A minibinder and its variants against Syntrophus aciditrophicus dUTPase

The starting design was a helical minibinder of 74 residues with no settled way of sitting on its target, the deoxyuridine 5'-triphosphate nucleotidohydrolase (dUTPase) of Syntrophus aciditrophicus. The structures and every effect on binding described here came from computation, not experiment.

The target sequence was: MTGIRISVQTLPHFEGLSLPRYMSEHAAGMDICAAVADEVVILPGERALIPTGIAIALPEGFEAQIRPRSGLALKHGVTLVNAPGTIDADYRGEIGVLLINHGNDPFVVARGSRVAQMVIAPVCRVAWSESGSLETTTRGDGGFGHTDES

The binder started as: MLERVYKKYDLDPKLQRVVKALFAWGIRIRRKHPGMTIEEIAQKVASYFMRAGLGKKYDEETYYQIFKTLLEND

Structure prediction before any mutation:
Amino acid sequence: MTGIRISVQTLPHFEGLSLPRYMSEHAAGMDICAAVADEVVILPGERALIPTGIAIALPEGFEAQIRPRSGLALKHGVTLVNAPGTIDADYRGEIGVLLINHGNDPFVVARGSRVAQMVIAPVCRVAWSESGSLETTTRGDGGFGHTDES
Amino acid sequence: MLERVYKKYDLDPKLQRVVKALFAWGIRIRRKHPGMTIEEIAQKVASYFMRAGLGKKYDEETYYQIFKTLLEND
């Protein structure tokens, strides 16, 4: 198995909740639950920072991405303001989910409800090699349809 | 007026917060749709309150009266 080990710290308001987990065998992301003490109502057009009650220590070379749940987006028009939210390997603060309600009705965030998904991904760091020109490709600097000859 | 409603209906702090939020929504509906009556807005908000699972303590009619009272006295 090619999983990675990530340390997780739970905060006091996490009590009684479950850690993020993959909801199916081939899921790319883990559902993240709201660690609110009481329901938070997000009115149409408003945003709210939803606590998760967890902090993580990613290994060097990895990031965590906080992404919207498709069900919330489809059914309620709820997404993240900063999708995807990037968690750098050296971040040790609480993971927050910055929800926004683009729907026409209030959206209620209950304690323990699944408000986002988290995807763990490797990252590459660039080392630039400055060049006076670039090798041409079939695509080149063309727009739409530039490769029709192939 | 919110405090009077909280006391009259014995709303716990959790329910107080959601009632306050949905009252604010009712005010937005009134502003956006000036042709809607307070009764229509109160019914819409109370119906949503019940569908969203917020209203376990009372029935829909009671929440209608709560929101009607709040909107009338805004």

Each variant was made from, and compared with, the best design up to that point, called the parent sequence.

The first variant changed alanine 24 to glycine in the binder's second helix and alanine 52 to isoleucine in its third. Its predicted affinity was lower than the parent's. Neither design could be placed reliably on the target, so no contacts explained the drop, although glycine does tend to destabilize a helix. Neither mutation was kept.

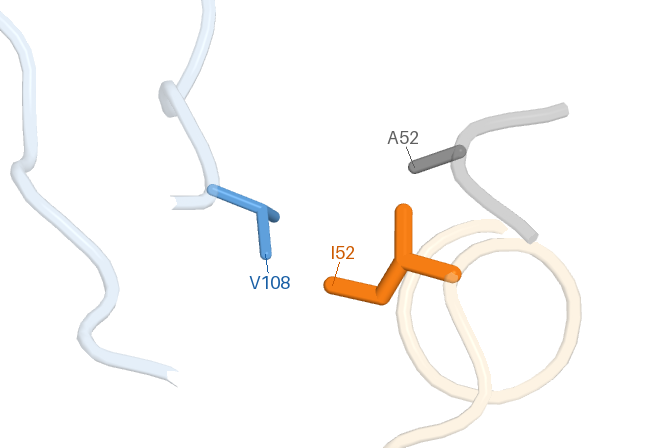
Alanine 52 to isoleucine, with the old side chain in gray, the new one in orange and target Val108 in blue. The close-ups each come from a single predicted structure, whose polar contacts are dashed; some don't hold up in repeat predictions, and the text doesn't count them.

Next came leucine 22 to isoleucine with tryptophan 25 to lysine, both in the second helix, and the result was modelled as a looser binder than the parent. The pose remained uncertain. A beta-branched residue may have suited the helix less well, or the large aromatic surface may have been missed, but the two effects could not be separated. The pair was dropped.

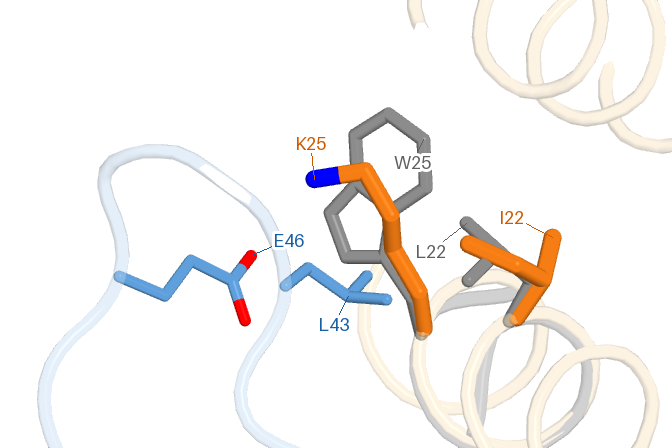
Tryptophan 25 to lysine and leucine 22 to isoleucine with target Leu43 and Glu46, the old binder laid onto the new pose.

Set against the parent, a variant with alanine 24 to valine in the second helix and tyrosine 48 to isoleucine in the third ranked lower for predicted binding. Again there was no trustworthy interface to inspect. Both mutations put beta-branched side chains into helices and one removed an aromatic ring, any of which might have mattered. The parent stayed as it was.

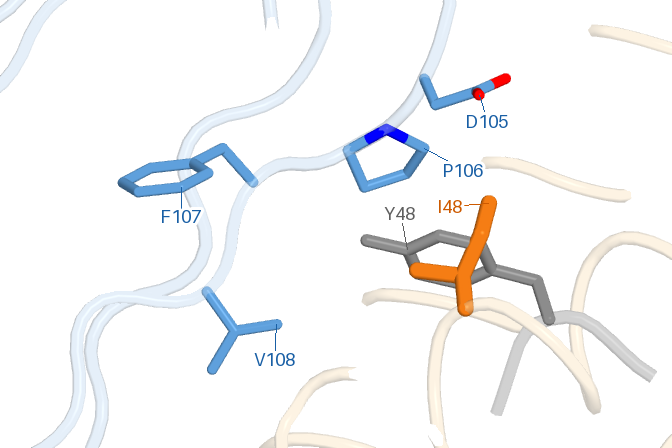
Tyrosine 48 to isoleucine beside target Asp105, Pro106, Phe107 and Val108.

For valine 18 to glutamate, in the second helix, the prediction pointed to a loss of affinity. A charge had replaced a small hydrophobic group, but with no dependable pose before or after, the cause stayed open. Valine was retained.

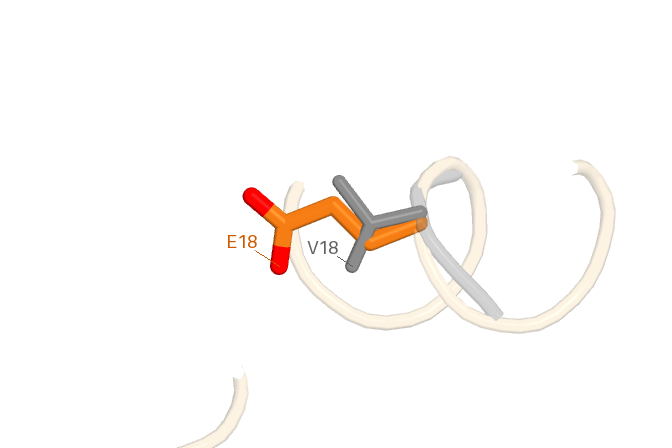
Valine 18 to glutamate, with the old binder laid onto the new pose and no target residue near enough to draw.

With lysine 14 to arginine, near the start of the second helix, predicted affinity was far higher than the parent's. The binder now took up a defined pose, in which Arg14 lay against target Asp38 and formed a salt bridge with Glu39 in the same acidic loop. Arginine's flat guanidinium group can meet a carboxylate with paired hydrogen bonds, which may have helped to fix the helix in place. This variant became the parent sequence.

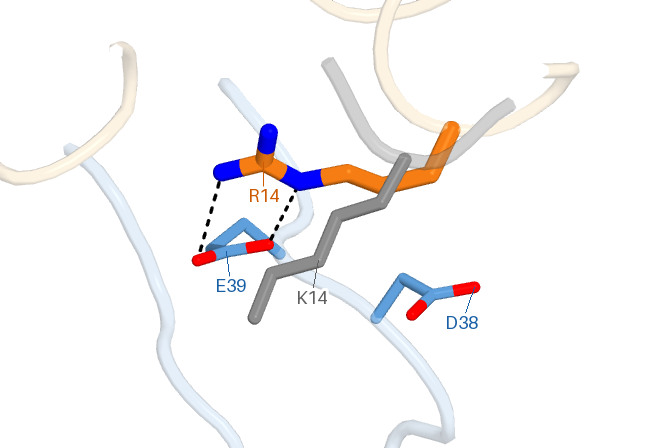
Lysine 14 to arginine beside target Asp38 and Glu39.

The next mutation was tyrosine 48 to phenylalanine, in the third helix, and it gave a binder predicted to be tighter than the parent. The tyrosine had rested on target Pro106 and hydrogen-bonded to its backbone. Phenylalanine gave up that bond, stayed on Pro106 and also reached target Val108. Fuller contact with this nonpolar patch was apparently worth more than the hydroxyl. Phe48 was carried forward with Arg14.

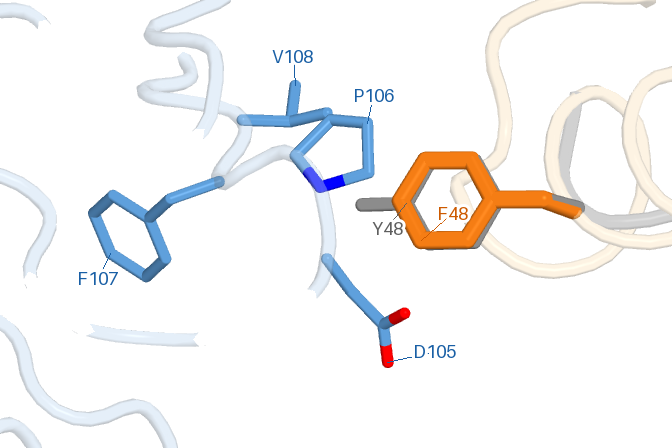
Tyrosine 48 to phenylalanine beside target Asp105, Pro106, Phe107 and Val108.

Compared with this new parent, the variant returning arginine 14 to lysine ranked far lower for computed binding. Lysine still touched target Asp38 and still made the salt bridge with Glu39, so the contacts did not account for the gap. The geometry of the charged group may have mattered, since arginine came out well ahead with either tyrosine or phenylalanine at binder position 48. Arg14 stayed.

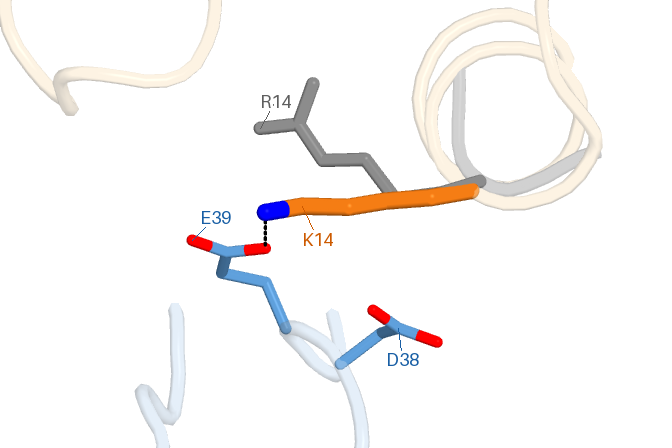
Arginine 14 to lysine beside target Asp38 and Glu39.

Alanine 21 to leucine, midway along the second helix, registered as a predicted loss of affinity. The alanine methyl had sat against Val41 on a target strand, whereas leucine only grazed Val41 and nearby Leu43. Binder Val18 and Leu22 both came off Val41, while Leu54 moved onto it, and Arg14 and Trp25 gained packing against target Glu39 and Pro44, respectively. The larger side chain probably shifted a helix that had fitted closely against the strand, and it was not adopted.

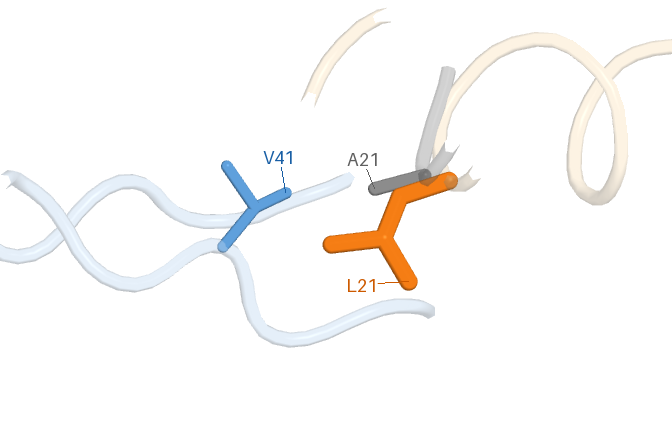
Alanine 21 to leucine beside target Val41.

With arginine 28 to isoleucine, farther along the same helix, modelled affinity seemed about the same as the parent's. The arginine had lain against target Leu43, hydrogen-bonded to the backbone of Pro44 and formed a salt bridge with Glu46. Isoleucine merely brushed Leu43. Elsewhere, binder Trp25 picked up target Pro44, and Val18 lost target Val41. Either the arginine's polar contacts contributed little overall, as is common near solvent, or the new tryptophan packing made up for them. The parent was unchanged.

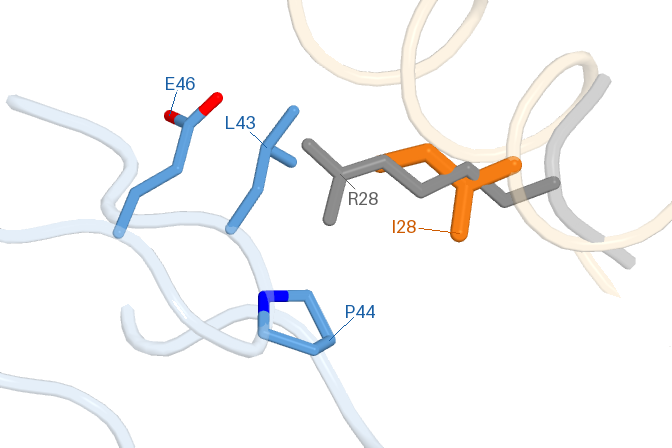
Arginine 28 to isoleucine beside target Leu43, Pro44 and Glu46.

Tryptophan 25 to tyrosine was then paired with phenylalanine 48 to leucine, giving a binder expected to be far looser than the parent. Trp25 had spanned target Leu43 and Pro106, and Phe48 had covered Pro106 and Val108, so rings from two helices converged on one proline. With both side chains smaller, the binder no longer had a reliable pose. Poorer coverage of that patch was a plausible cause, though neither mutation could be blamed alone. Both were discarded.

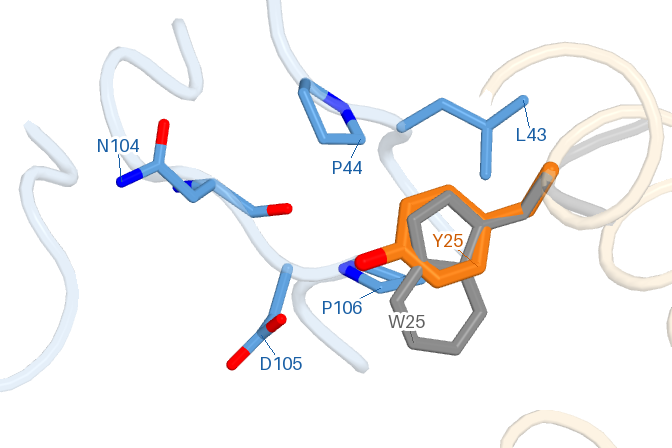
Tryptophan 25 to tyrosine with target Leu43, Pro44, Asn104, Asp105 and Pro106, the variant laid onto the earlier design's pose.

Against the parent, the leucine 54 to tryptophan variant ranked far lower for predicted binding. From the loop after the third helix, the leucine had contacted target Glu39 and Val108. Tryptophan kept Val108 but traded Glu39 for Val41, while binder Val18 and Leu22 lost their hold on Val41 and Trp25 gained target Pro44. The bulky indole seemed to intrude on the surface used by the second helix. Leucine was kept.

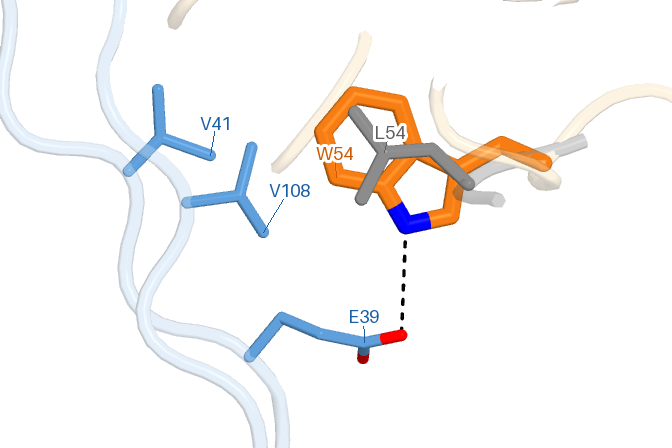
Leucine 54 to tryptophan beside target Glu39, Val41 and Val108.

For leucine 54 to asparagine, the calculation signalled a large loss of affinity. Where leucine had fitted against target Glu39 and Val108, there was now no dependable pose at all. Asparagine is close to leucine in shape but polar, so together with the tryptophan result this suggested a need for both hydrophobicity and moderate size. The mutation was rejected.

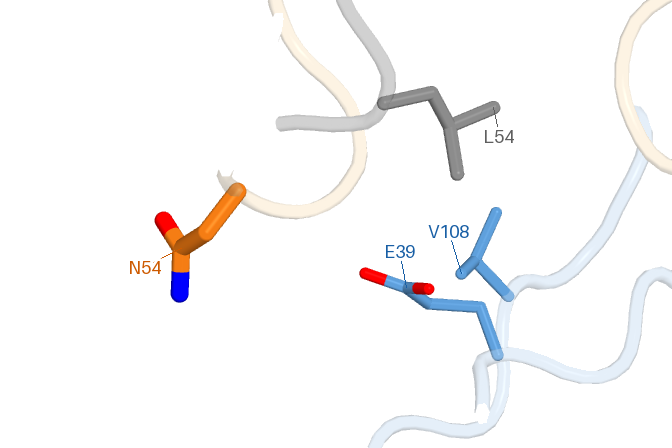
Leucine 54 to asparagine with target Glu39 and Val108, the variant laid onto the earlier design's pose.

When arginine 14 to asparagine was combined with leucine 54 to arginine, computed affinity fell far below the parent's. Asn14 touched target Asp38 and Glu39 and hydrogen-bonded to the Glu39 backbone, but could form no salt bridge. Arg54 hardly reached Glu39 and had left target Val108. Other binder residues shifted too: Phe48 exchanged target Val108 for Asp105, Leu22 exchanged Val41 for Pro106, and Arg17 leaned onto Asp38. The lost charge pair and the disturbed hydrophobic packing could each have contributed, and neither mutation went forward.

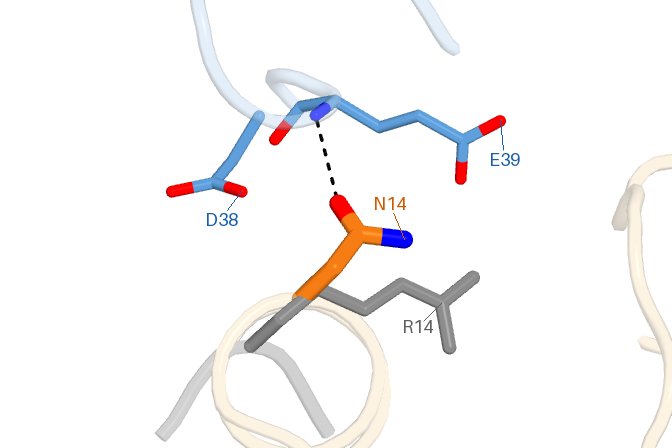
Arginine 14 to asparagine beside target Asp38 and Glu39.

Another variant changed arginine 17 to tyrosine and arginine 28 to glutamate, both in the second helix, and was modelled as a far looser binder than the parent. Tyr17 lay against target Val40 and Val41 and hydrogen-bonded to the Val41 backbone, but the arginine's salt bridge to target Asp38 was gone. Glu28 made no lasting contact. Binder Val18 and Leu22 left Val41 and Leu54 left target Glu39, although Trp25 gained Pro44. Removing two positive charges and adding a negative one probably suited this acidic surface poorly, and the tyrosine may also have displaced its neighbours. The share of each mutation was unresolved, and both were dropped.

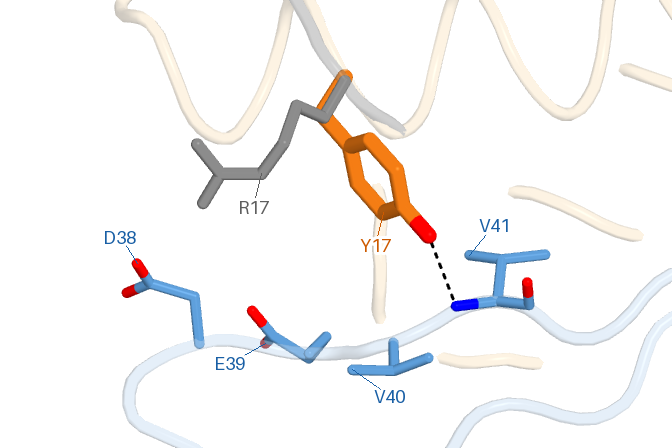
Arginine 17 to tyrosine beside target Asp38, Glu39, Val40 and Val41.

Relative to the parent, the alanine 21 to tyrosine variant ranked far lower for modelled binding. Tyrosine still met target Val41, and binder Val18 lost its contact there, too modest a change to explain the result. Taken with the leucine variant, however, it suggested that there was little room between helix and strand at this point. Ala21 remained.

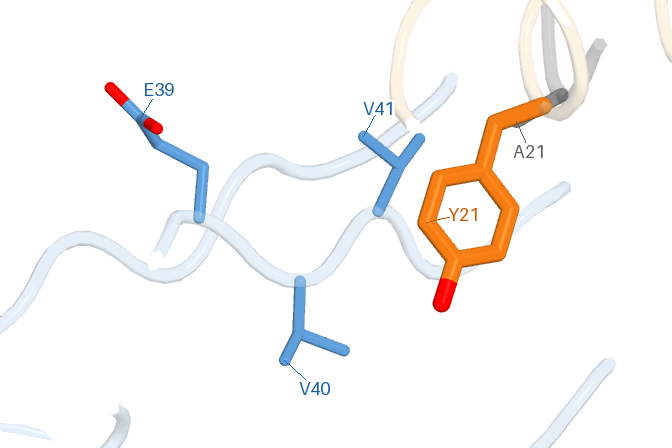
Alanine 21 to tyrosine beside target Glu39, Val40 and Val41.

Phenylalanine 48 to valine showed up as a large predicted loss of affinity. Without the ring that had covered target Pro106 and Val108, the binder could not be placed with any certainty. Valine is hydrophobic too, but it was probably too short to span the patch, and it is less comfortable in a helix. Phe48 was retained.

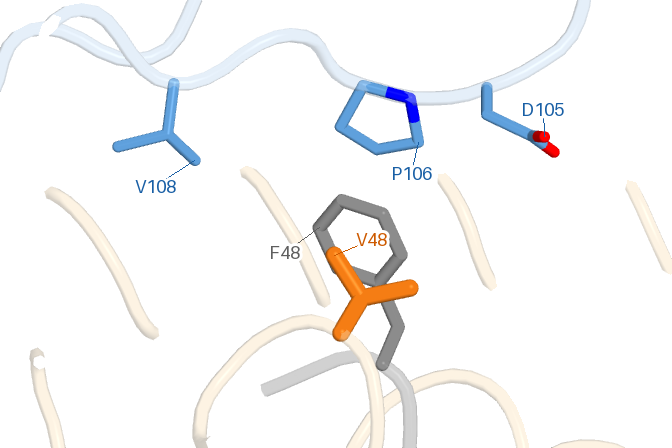
Phenylalanine 48 to valine with target Asp105, Pro106 and Val108.

With leucine 15 to glutamate and arginine 28 to glutamine, toward opposite ends of the second helix, predicted affinity was higher than the parent's. Position 15 made no persistent target contact before or after. Gln28 preserved the packing against target Leu43 and the hydrogen bond to the Pro44 backbone, giving up the salt bridge with Glu46. Binder Trp25 gained Pro44 and Val18 lost target Val41, but those shifts had also appeared in poorer variants, so the contacts gave no clear explanation. Glutamate may have suited a position off the interface, or glutamine may have made the useful contacts with a less flexible side chain. Neither was tried alone, and both were kept.

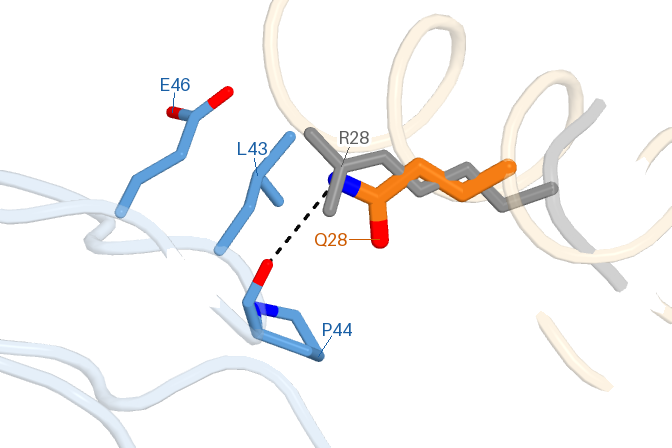
Arginine 28 to glutamine beside target Leu43, Pro44 and Glu46.

That variant was the best of the series. It differed from the start by lysine 14 to arginine, leucine 15 to glutamate, arginine 28 to glutamine and tyrosine 48 to phenylalanine. It ranked far above the start for predicted binding, and its interface was modelled with confidence.

Its sequence was: MLERVYKKYDLDPREQRVVKALFAWGIQIRRKHPGMTIEEIAQKVASFFMRAGLGKKYDEETYYQIFKTLLEND

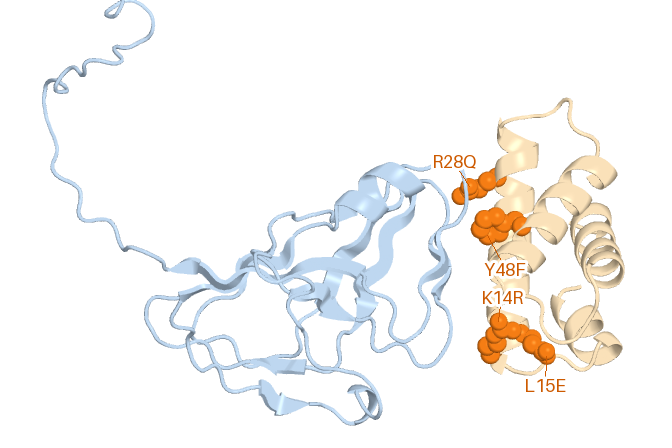
The whole final complex, with the target in pale blue, the binder in pale orange and the side chains that differ from the start as orange spheres.

Overall, the predictions favored a binder that brought positive charge to the target's acidic loop and well-fitted nonpolar side chains to the surface beside it. At target Asp38 and Glu39, that meant arginine rather than lysine at binder position 14, with Lys56, which was never varied, also pairing with Glu39. Over target Val41 it meant a small residue at position 21, where alanine sat alongside Leu22. Across target Leu43, Pro44, Pro106 and Val108, the interface rested on Trp25, Phe48 and Leu54. Position 48 did best with a plain aromatic ring and position 54 with a medium-sized aliphatic chain, while the case for tryptophan at 25 was less direct because it was only changed in double mutants. Position 28 was more forgiving, and a neutral glutamine reaching the target's Pro44 backbone served without a salt bridge to Glu46.

The changes to avoid, on these predictions, were added bulk at binder position 21, a very large or polar residue at 54, and a smaller aliphatic side chain in place of the ring at 48. Combinations that stripped positive charge from positions 14 or 17, opposite the target's acidic loop, also fared poorly.